# Reading an antibody interface with a LytTR-type domain

The target is an HTH LytTR-type domain-containing protein from Lacihabitans soyangensis.

Target sequence: MKHLPRKQHLELLYHAKDIVSHIESEKNYSCFYLKNGKRILMSYTLSTYQGALESSFIRINRSVLINKSEIVQISKNGVLTNKGENFIISRRRISEVLKHLSFNA

The site combines a strand (V72 to I74), the following loop (S75 and K76), and helical residues including K68, I94, L98, L101 and S102. The binder is an antibody Fv.

Starting design: VH: EVQLVESGGGLVQPKGSLKLSCATSGFTFSDYFMHWVRQAPGKDLEWVARIPTKANNYATYYAASVKDRITISRDDSQSMLYLEMNSLRSEDTAMYYCVRSHGRYFANVLAFWGQGTTLTVSS VL: EIQMTQTTSSLSASLGDRVTISCRASQDIGFTLNWYQQQPDGAVKLLIYYIDQLQSGVPSRFSGSGSGTDYSLTITNLEQEDIATYFCQQSESNVPTFGGGTKLEIK

Binder residues are marked VH or VL, and unmarked residues belong to the target. Numbering is sequential along each chain rather than following an antibody scheme. Every structure and binding change here is computed, with nothing measured at the bench. Each mutant is built on, and compared with, the best design so far: the incumbent.

## 1. VL E92S

The VL E92S mutant is predicted to bind far less avidly than the incumbent. The CDR-L3 glutamate lies against S75 and K76 and hydrogen-bonds to the K76 backbone. Serine probably lacks the reach or charge to replace it, though the mutant has no reliable pose to inspect.

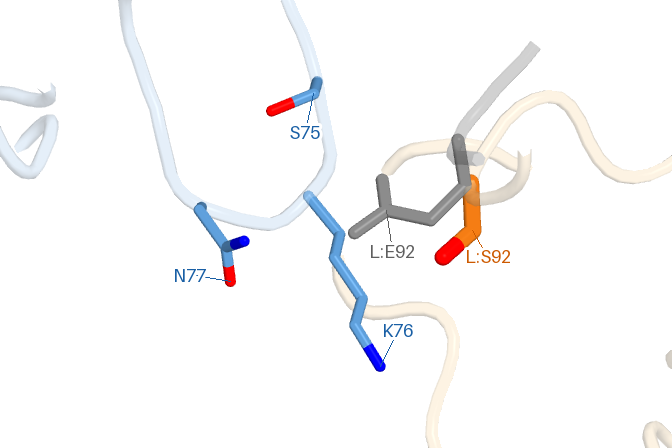
VL E92S beside target S75, K76 and N77, with the old side chain gray, the new one orange and target residues blue. In every panel, a dashed line is a polar contact in that particular model; the text counts only contacts that most of the models share.

## 2. VL T32Y

VL T32Y makes predicted binding much weaker. This small CDR-L1 threonine rests on S75. With tyrosine, the complex cannot be modelled confidently, perhaps because the ring crowds the target loop.

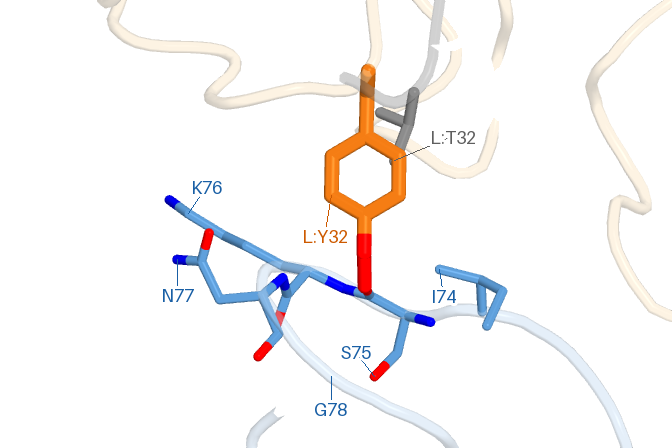
VL T32Y near target I74 to G78.

## 3. VH P52A, VH F106L, VL E92D

Here is what VH P52A, VH F106L and VL E92D do together: they lower predicted affinity. VH 52, in CDR-H2, makes no lasting contact either way. In CDR-H3, VH L106 keeps I74 but loses L101 and S102. The shorter VL D92 retains its hydrogen bond and forms a salt bridge with K76, but leaves S75. The pose shifts, and VL S91 loses its bond to Q73. No single change can be blamed.

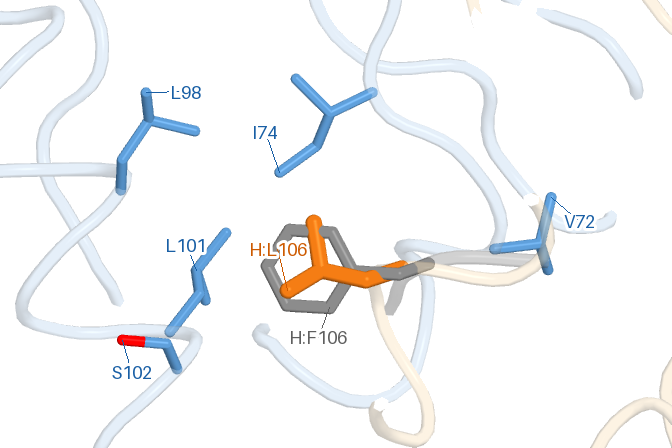
VH F106L with target I74, L98, L101 and S102.

## 4. VH S101G, H102L, A107G

With VH S101G, H102L and A107G, all in CDR-H3, the modelled grip is about as tight as before. VH S101 has no steady partner, VH H102 only grazes A105, and VH A107 pairs backbone to backbone with V72. None of the replacements holds a contact. New hydrogen bonds, from VH Y105 to K68 and VL D28 to K76, may offset the losses.

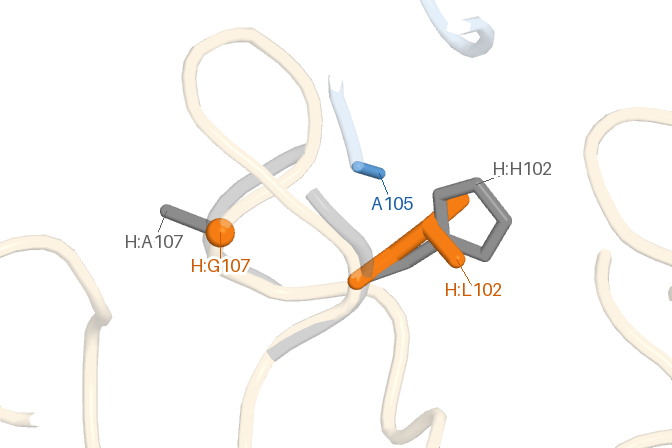
VH A107G and H102L near target A105, with the old binder laid onto the new pose.

## 5. VL D28N

For VL D28N, predicted binding is on par with the incumbent's. The CDR-L1 aspartate leans on K76, whereas asparagine hydrogen-bonds to it through its own backbone. Negative charge seems dispensable here, despite the neighbouring lysine.

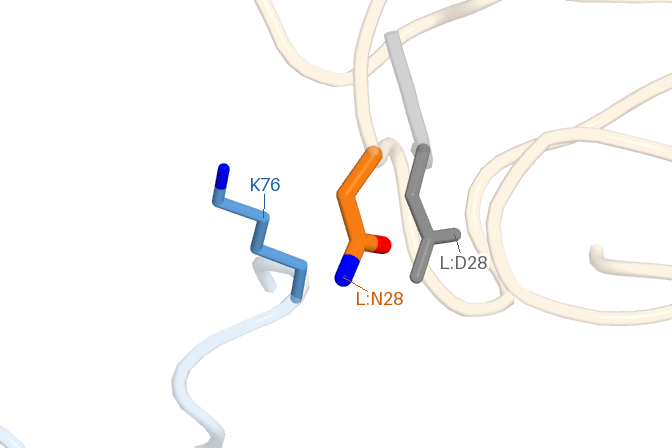
VL D28N beside target K76.

## 6. VH F33Y, VH Y105M, VL F31L

The combination of VH F33Y, VH Y105M and VL F31L is worth a look, because it severely impairs predicted binding. VH F33, in CDR-H1, covers V72, and VH Y105 lies across K68, I71 and L101. VL F31, in CDR-L1, spans I74 to K76, I94 and L98. Losing rings from these largely hydrophobic surfaces may be costly, but no dependable pose emerges and the changes cannot be separated.

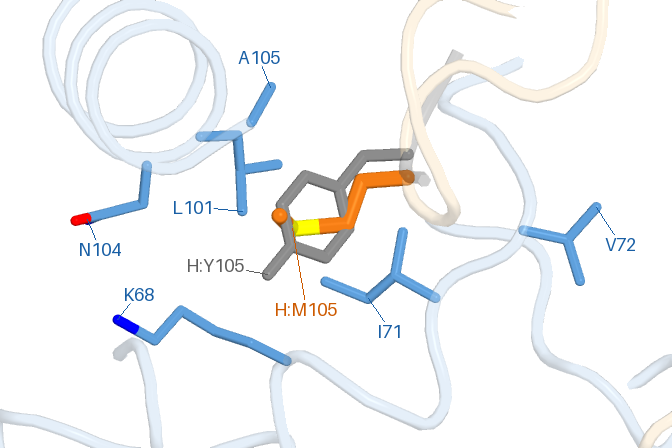
VH Y105M near target K68, I71 and L101.

## 7. VH Y105R, VH A107T, VL Q53N

The mutant with VH Y105R, VH A107T and VL Q53N is expected to bind about as well as the incumbent. Arginine's long chain preserves the tyrosine's packing and adds hydrogen bonds to the K68 and N104 backbones. VH T107 bonds to and rests on V72, while VL 53, in CDR-L2, loses its faint touch on S102. Bonds from VH N56 to N82 and VL Y49 to S102 disappear, possibly cancelling the gains.

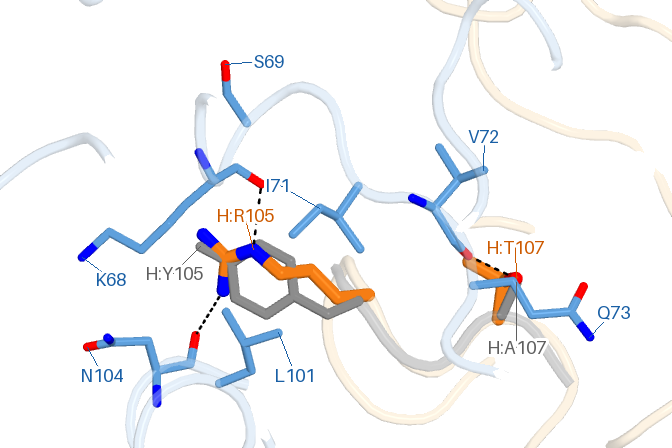
VH Y105R and A107T with target K68, I71, V72, L101 and N104.

## 8. VH N56Q, H102L, A107G

VH N56Q, H102L and A107G make predicted binding stronger. VH 56, in CDR-H2, gives up its hydrogen bond to N82, and none of the new residues touches the target steadily. The gains appear elsewhere: VH R104 and Y105 bond to the backbones of S69 and K68, and the VL D28 backbone bonds to K76.

The benefit may therefore come from how the loops settle. Mutant 4 shares the CDR-H3 pair without improving, so that pair does not guarantee a gain. All three changes carry forward.

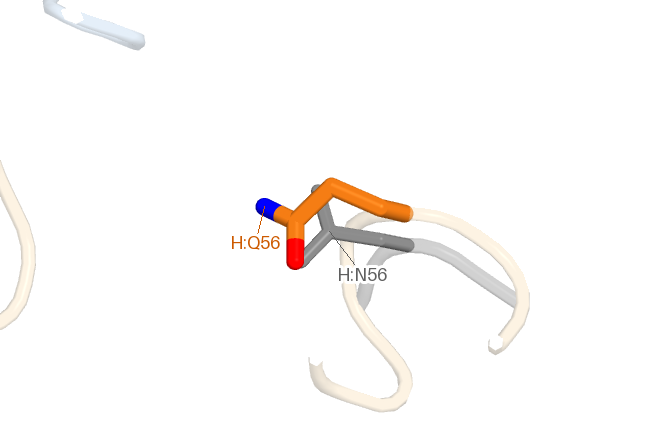
VH N56Q, with the old binder laid onto the new pose and no target residue close enough to draw.

## 9. VH P52N, L102H, Y105R

Applied to the new incumbent, VH P52N, L102H and Y105R lower predicted affinity. VH 52 and 102 remain without steady partners. Arginine keeps I71 and L101, trading the K68 bond for bonds to the Q73 and L101 backbones. Both VH F106 and VL Q53, which by now rest on L98, lose it. That uncovering may explain the decline, since arginine is tolerated in mutant 7.

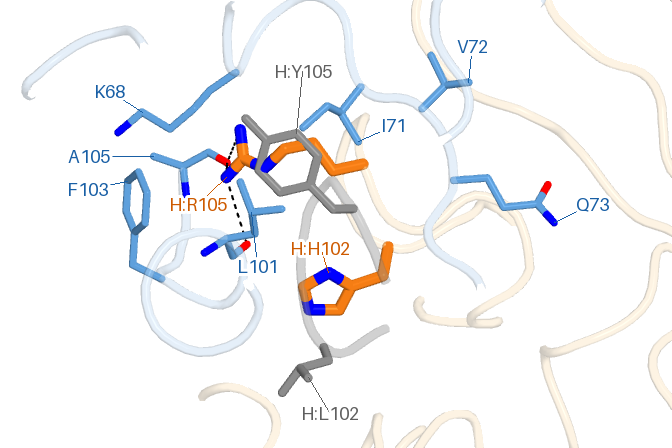
VH Y105R and L102H with target K68, I71, Q73 and L101.

## 10. VH Y105Q, VL D28E, VL I29G

With VH Y105Q, VL D28E and VL I29G, the computed grip is no tighter or looser than before. In a shifted pose, glutamine keeps L101 and exchanges K68 and I71 for packing and backbone pairing with I74. Both CDR-L1 positions lose K76, which VL I29 only brushes to begin with. VH F106 leaves L98 and L101, but new VH contacts with S69, V72 and N82 may compensate.

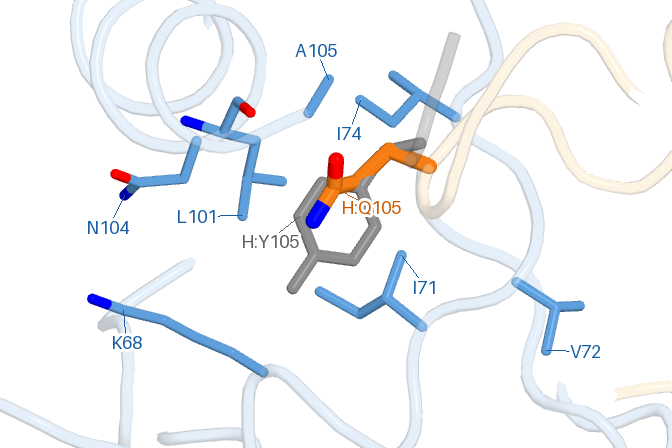
VH Y105Q with target K68, I71, I74 and L101.

## 11. VL D28L

For VL D28L, predicted binding is far weaker than the incumbent's. The backbone bond to K76 gives way to a glancing contact, and VL E92 slips off S75. Mutant 10 loses that bond without penalty, so it is unlikely to be the whole explanation. With asparagine and glutamate both tolerated, this position seems to prefer polar side chains.

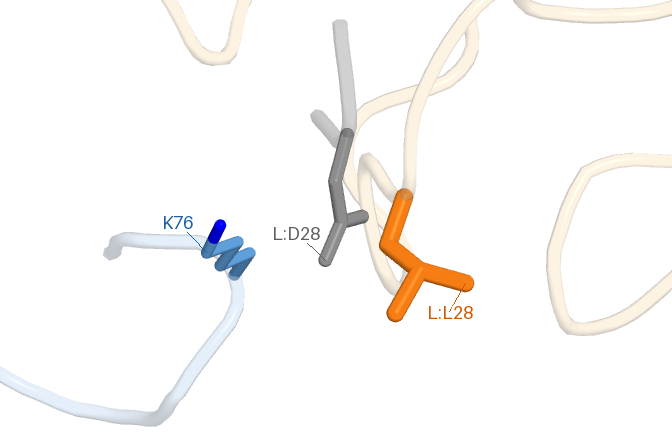
VL D28L beside target K76.

## 12. VH P52A, VH G103S, VL S91A

The set VH P52A, VH G103S and VL S91A deserves a look, because it improves predicted binding. Serine in CDR-H3 reaches A105, where glycine has no steady contact. VH 52 still has no partner, and VL 91, in CDR-L3, still only skims Q73. VL F31 gains packing on S75 and L98. Better seating of that ring could contribute, though no change is tested alone. All three join the incumbent.

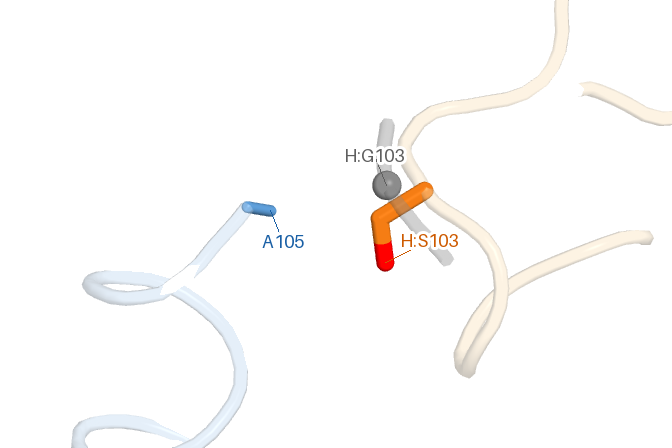
VH G103S beside target A105.

## 13. VH L102V, VL D28F, VL Q53R

The mutant with VH L102V, VL D28F and VL Q53R is expected to bind less avidly than the incumbent. VH 102 loses a light touch on A105, VL 28 loses its K76 bond, and VL 53 leaves L98 to graze K76. As the pose moves, VH F106 comes off L98 and L101, and VL F31 off I74. New VH contacts with S69, V72 and N82 apparently cannot repay the lost hydrophobic packing.

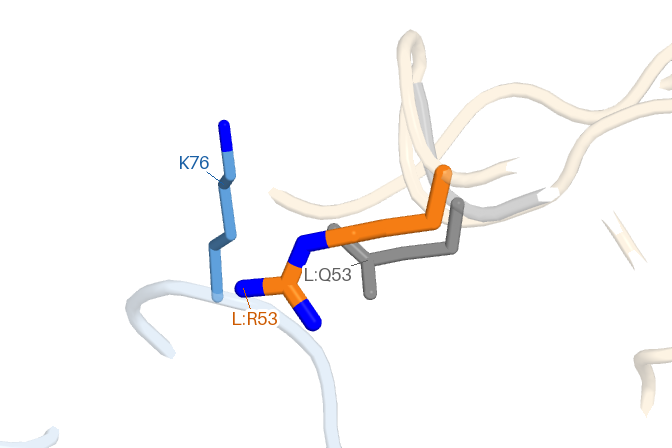
VL Q53R near target K76, with the old binder laid onto the new pose.

## 14. VL G30M

VL G30M makes predicted binding much weaker. This CDR-L1 glycine only just meets K76, and methionine yields no trustworthy pose. There may be no room for a long side chain, or the loop may need glycine's backbone freedom.

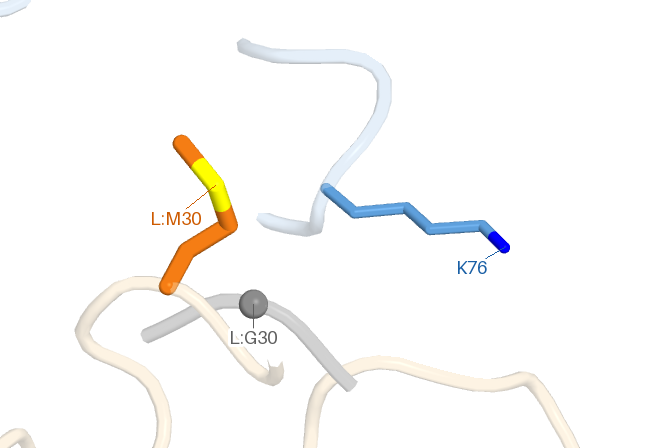
VL G30M beside target K76.

## 15. VL D28G, Y50K, Q53Y

Here is what VL D28G, Y50K and Q53Y do: they sharply lower predicted affinity. VL Y50, in CDR-L2, covers I74 and L98 while hydrogen-bonding to the I74 backbone. Lysine does neither, and VL 28 and 53 also detach as the pose shifts. Placing a charge at this hydrophobic patch is a plausible cause, but the other changes may share the blame.

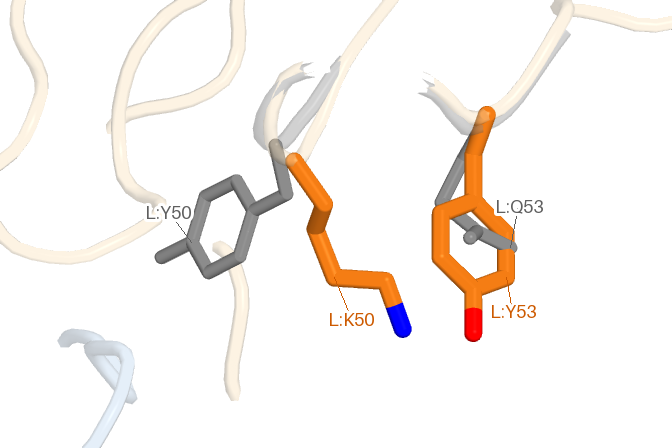
VL Y50K and Q53Y, with the old binder laid onto the new pose and no target residue close enough to draw.

## 16. VH F106L

The VH F106L mutant's modelled grip is tighter than before. Phenylalanine touches I74, L98, L101 and S102, whereas leucine keeps only I74. Its neighbours take up the helix end: VH L102 packs against S102, VH S103 bonds to the L101 backbone, and VH Y32 meets N104. The smaller side chain may let CDR-H3 settle there.

The same change appears in mutant 3, with different companions and an earlier background, so a failed combination need not condemn its parts. This time it carries forward.

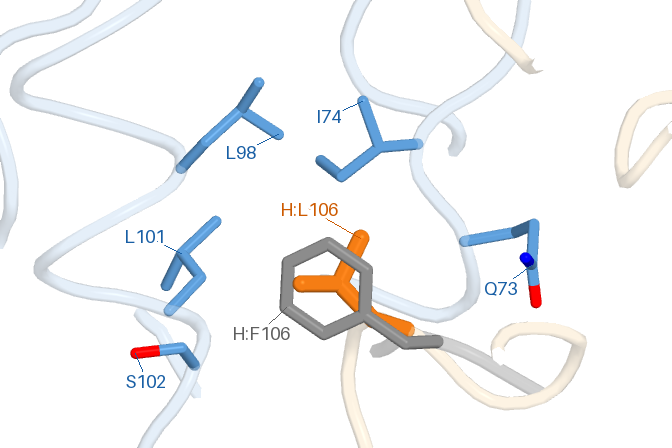
VH F106L with target I74, L98, L101 and S102.

## 17. VH Y105F

For VH Y105F, predicted binding is on par with the incumbent's. Phenylalanine packs against K68, I71 and L101 just as tyrosine does, suggesting that the hydroxyl adds little here. The incumbent keeps its tyrosine.

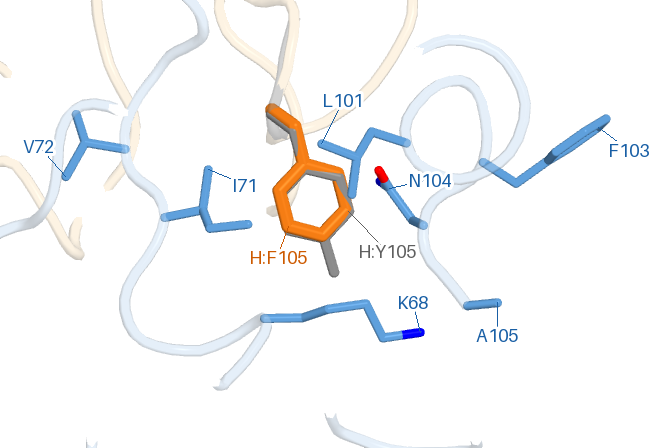
VH Y105F with target K68, I71 and L101.

## What the target wants

The best design is mutant 16, carrying VH P52A, N56Q, H102L, G103S, F106L and A107G, plus VL S91A. It is predicted to bind far better than the start, with a confidently modelled interface.

Final design: VH: EVQLVESGGGLVQPKGSLKLSCATSGFTFSDYFMHWVRQAPGKDLEWVARIATKAQNYATYYAASVKDRITISRDDSQSMLYLEMNSLRSEDTAMYYCVRSLSRYLGNVLAFWGQGTTLTVSS VL: EIQMTQTTSSLSASLGDRVTISCRASQDIGFTLNWYQQQPDGAVKLLIYYIDQLQSGVPSRFSGSGSGTDYSLTITNLEQEDIATYFCQQAESNVPTFGGGTKLEIK

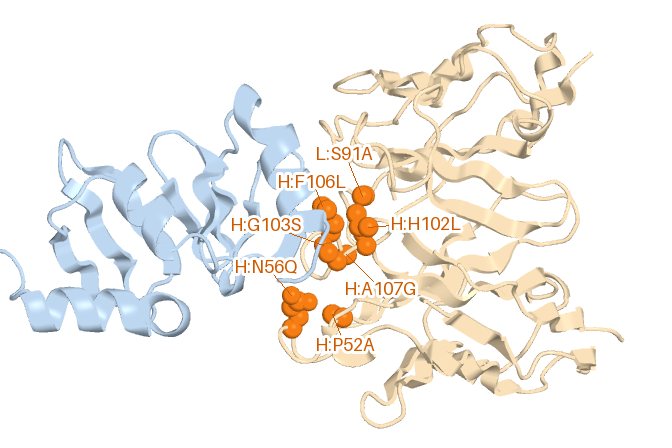
The final complex, with the target pale blue, the binder pale orange and side chains that differ from the start as orange spheres.

The predictions favor covering the hydrophobic patch at I74, I94 and L98. The rings of VL F31 and Y50 do this, although neither is changed alone, helped by VL Q53 on L98 and VH L106 on I74. In the improved background, leucine beats phenylalanine at VH 106. VH 105 needs enough length or surface to reach L101: tyrosine and phenylalanine serve equally, and arginine or glutamine can be accommodated in some combinations.

At the helix end and tail, the best design uses VH L102 to pack on S102 and a small polar VH S103 to bond to the L101 backbone. VH D31, Y32 and R104 hydrogen-bond to N104.

Around S75 and K76, the predictions favor glutamate at VL 92, glycine at VL 30, threonine at VL 32 and a polar residue at VL 28. Avoid bulk at VL 30 and 32, hydrophobic side chains at VL 28, and trimming VL 92 to serine.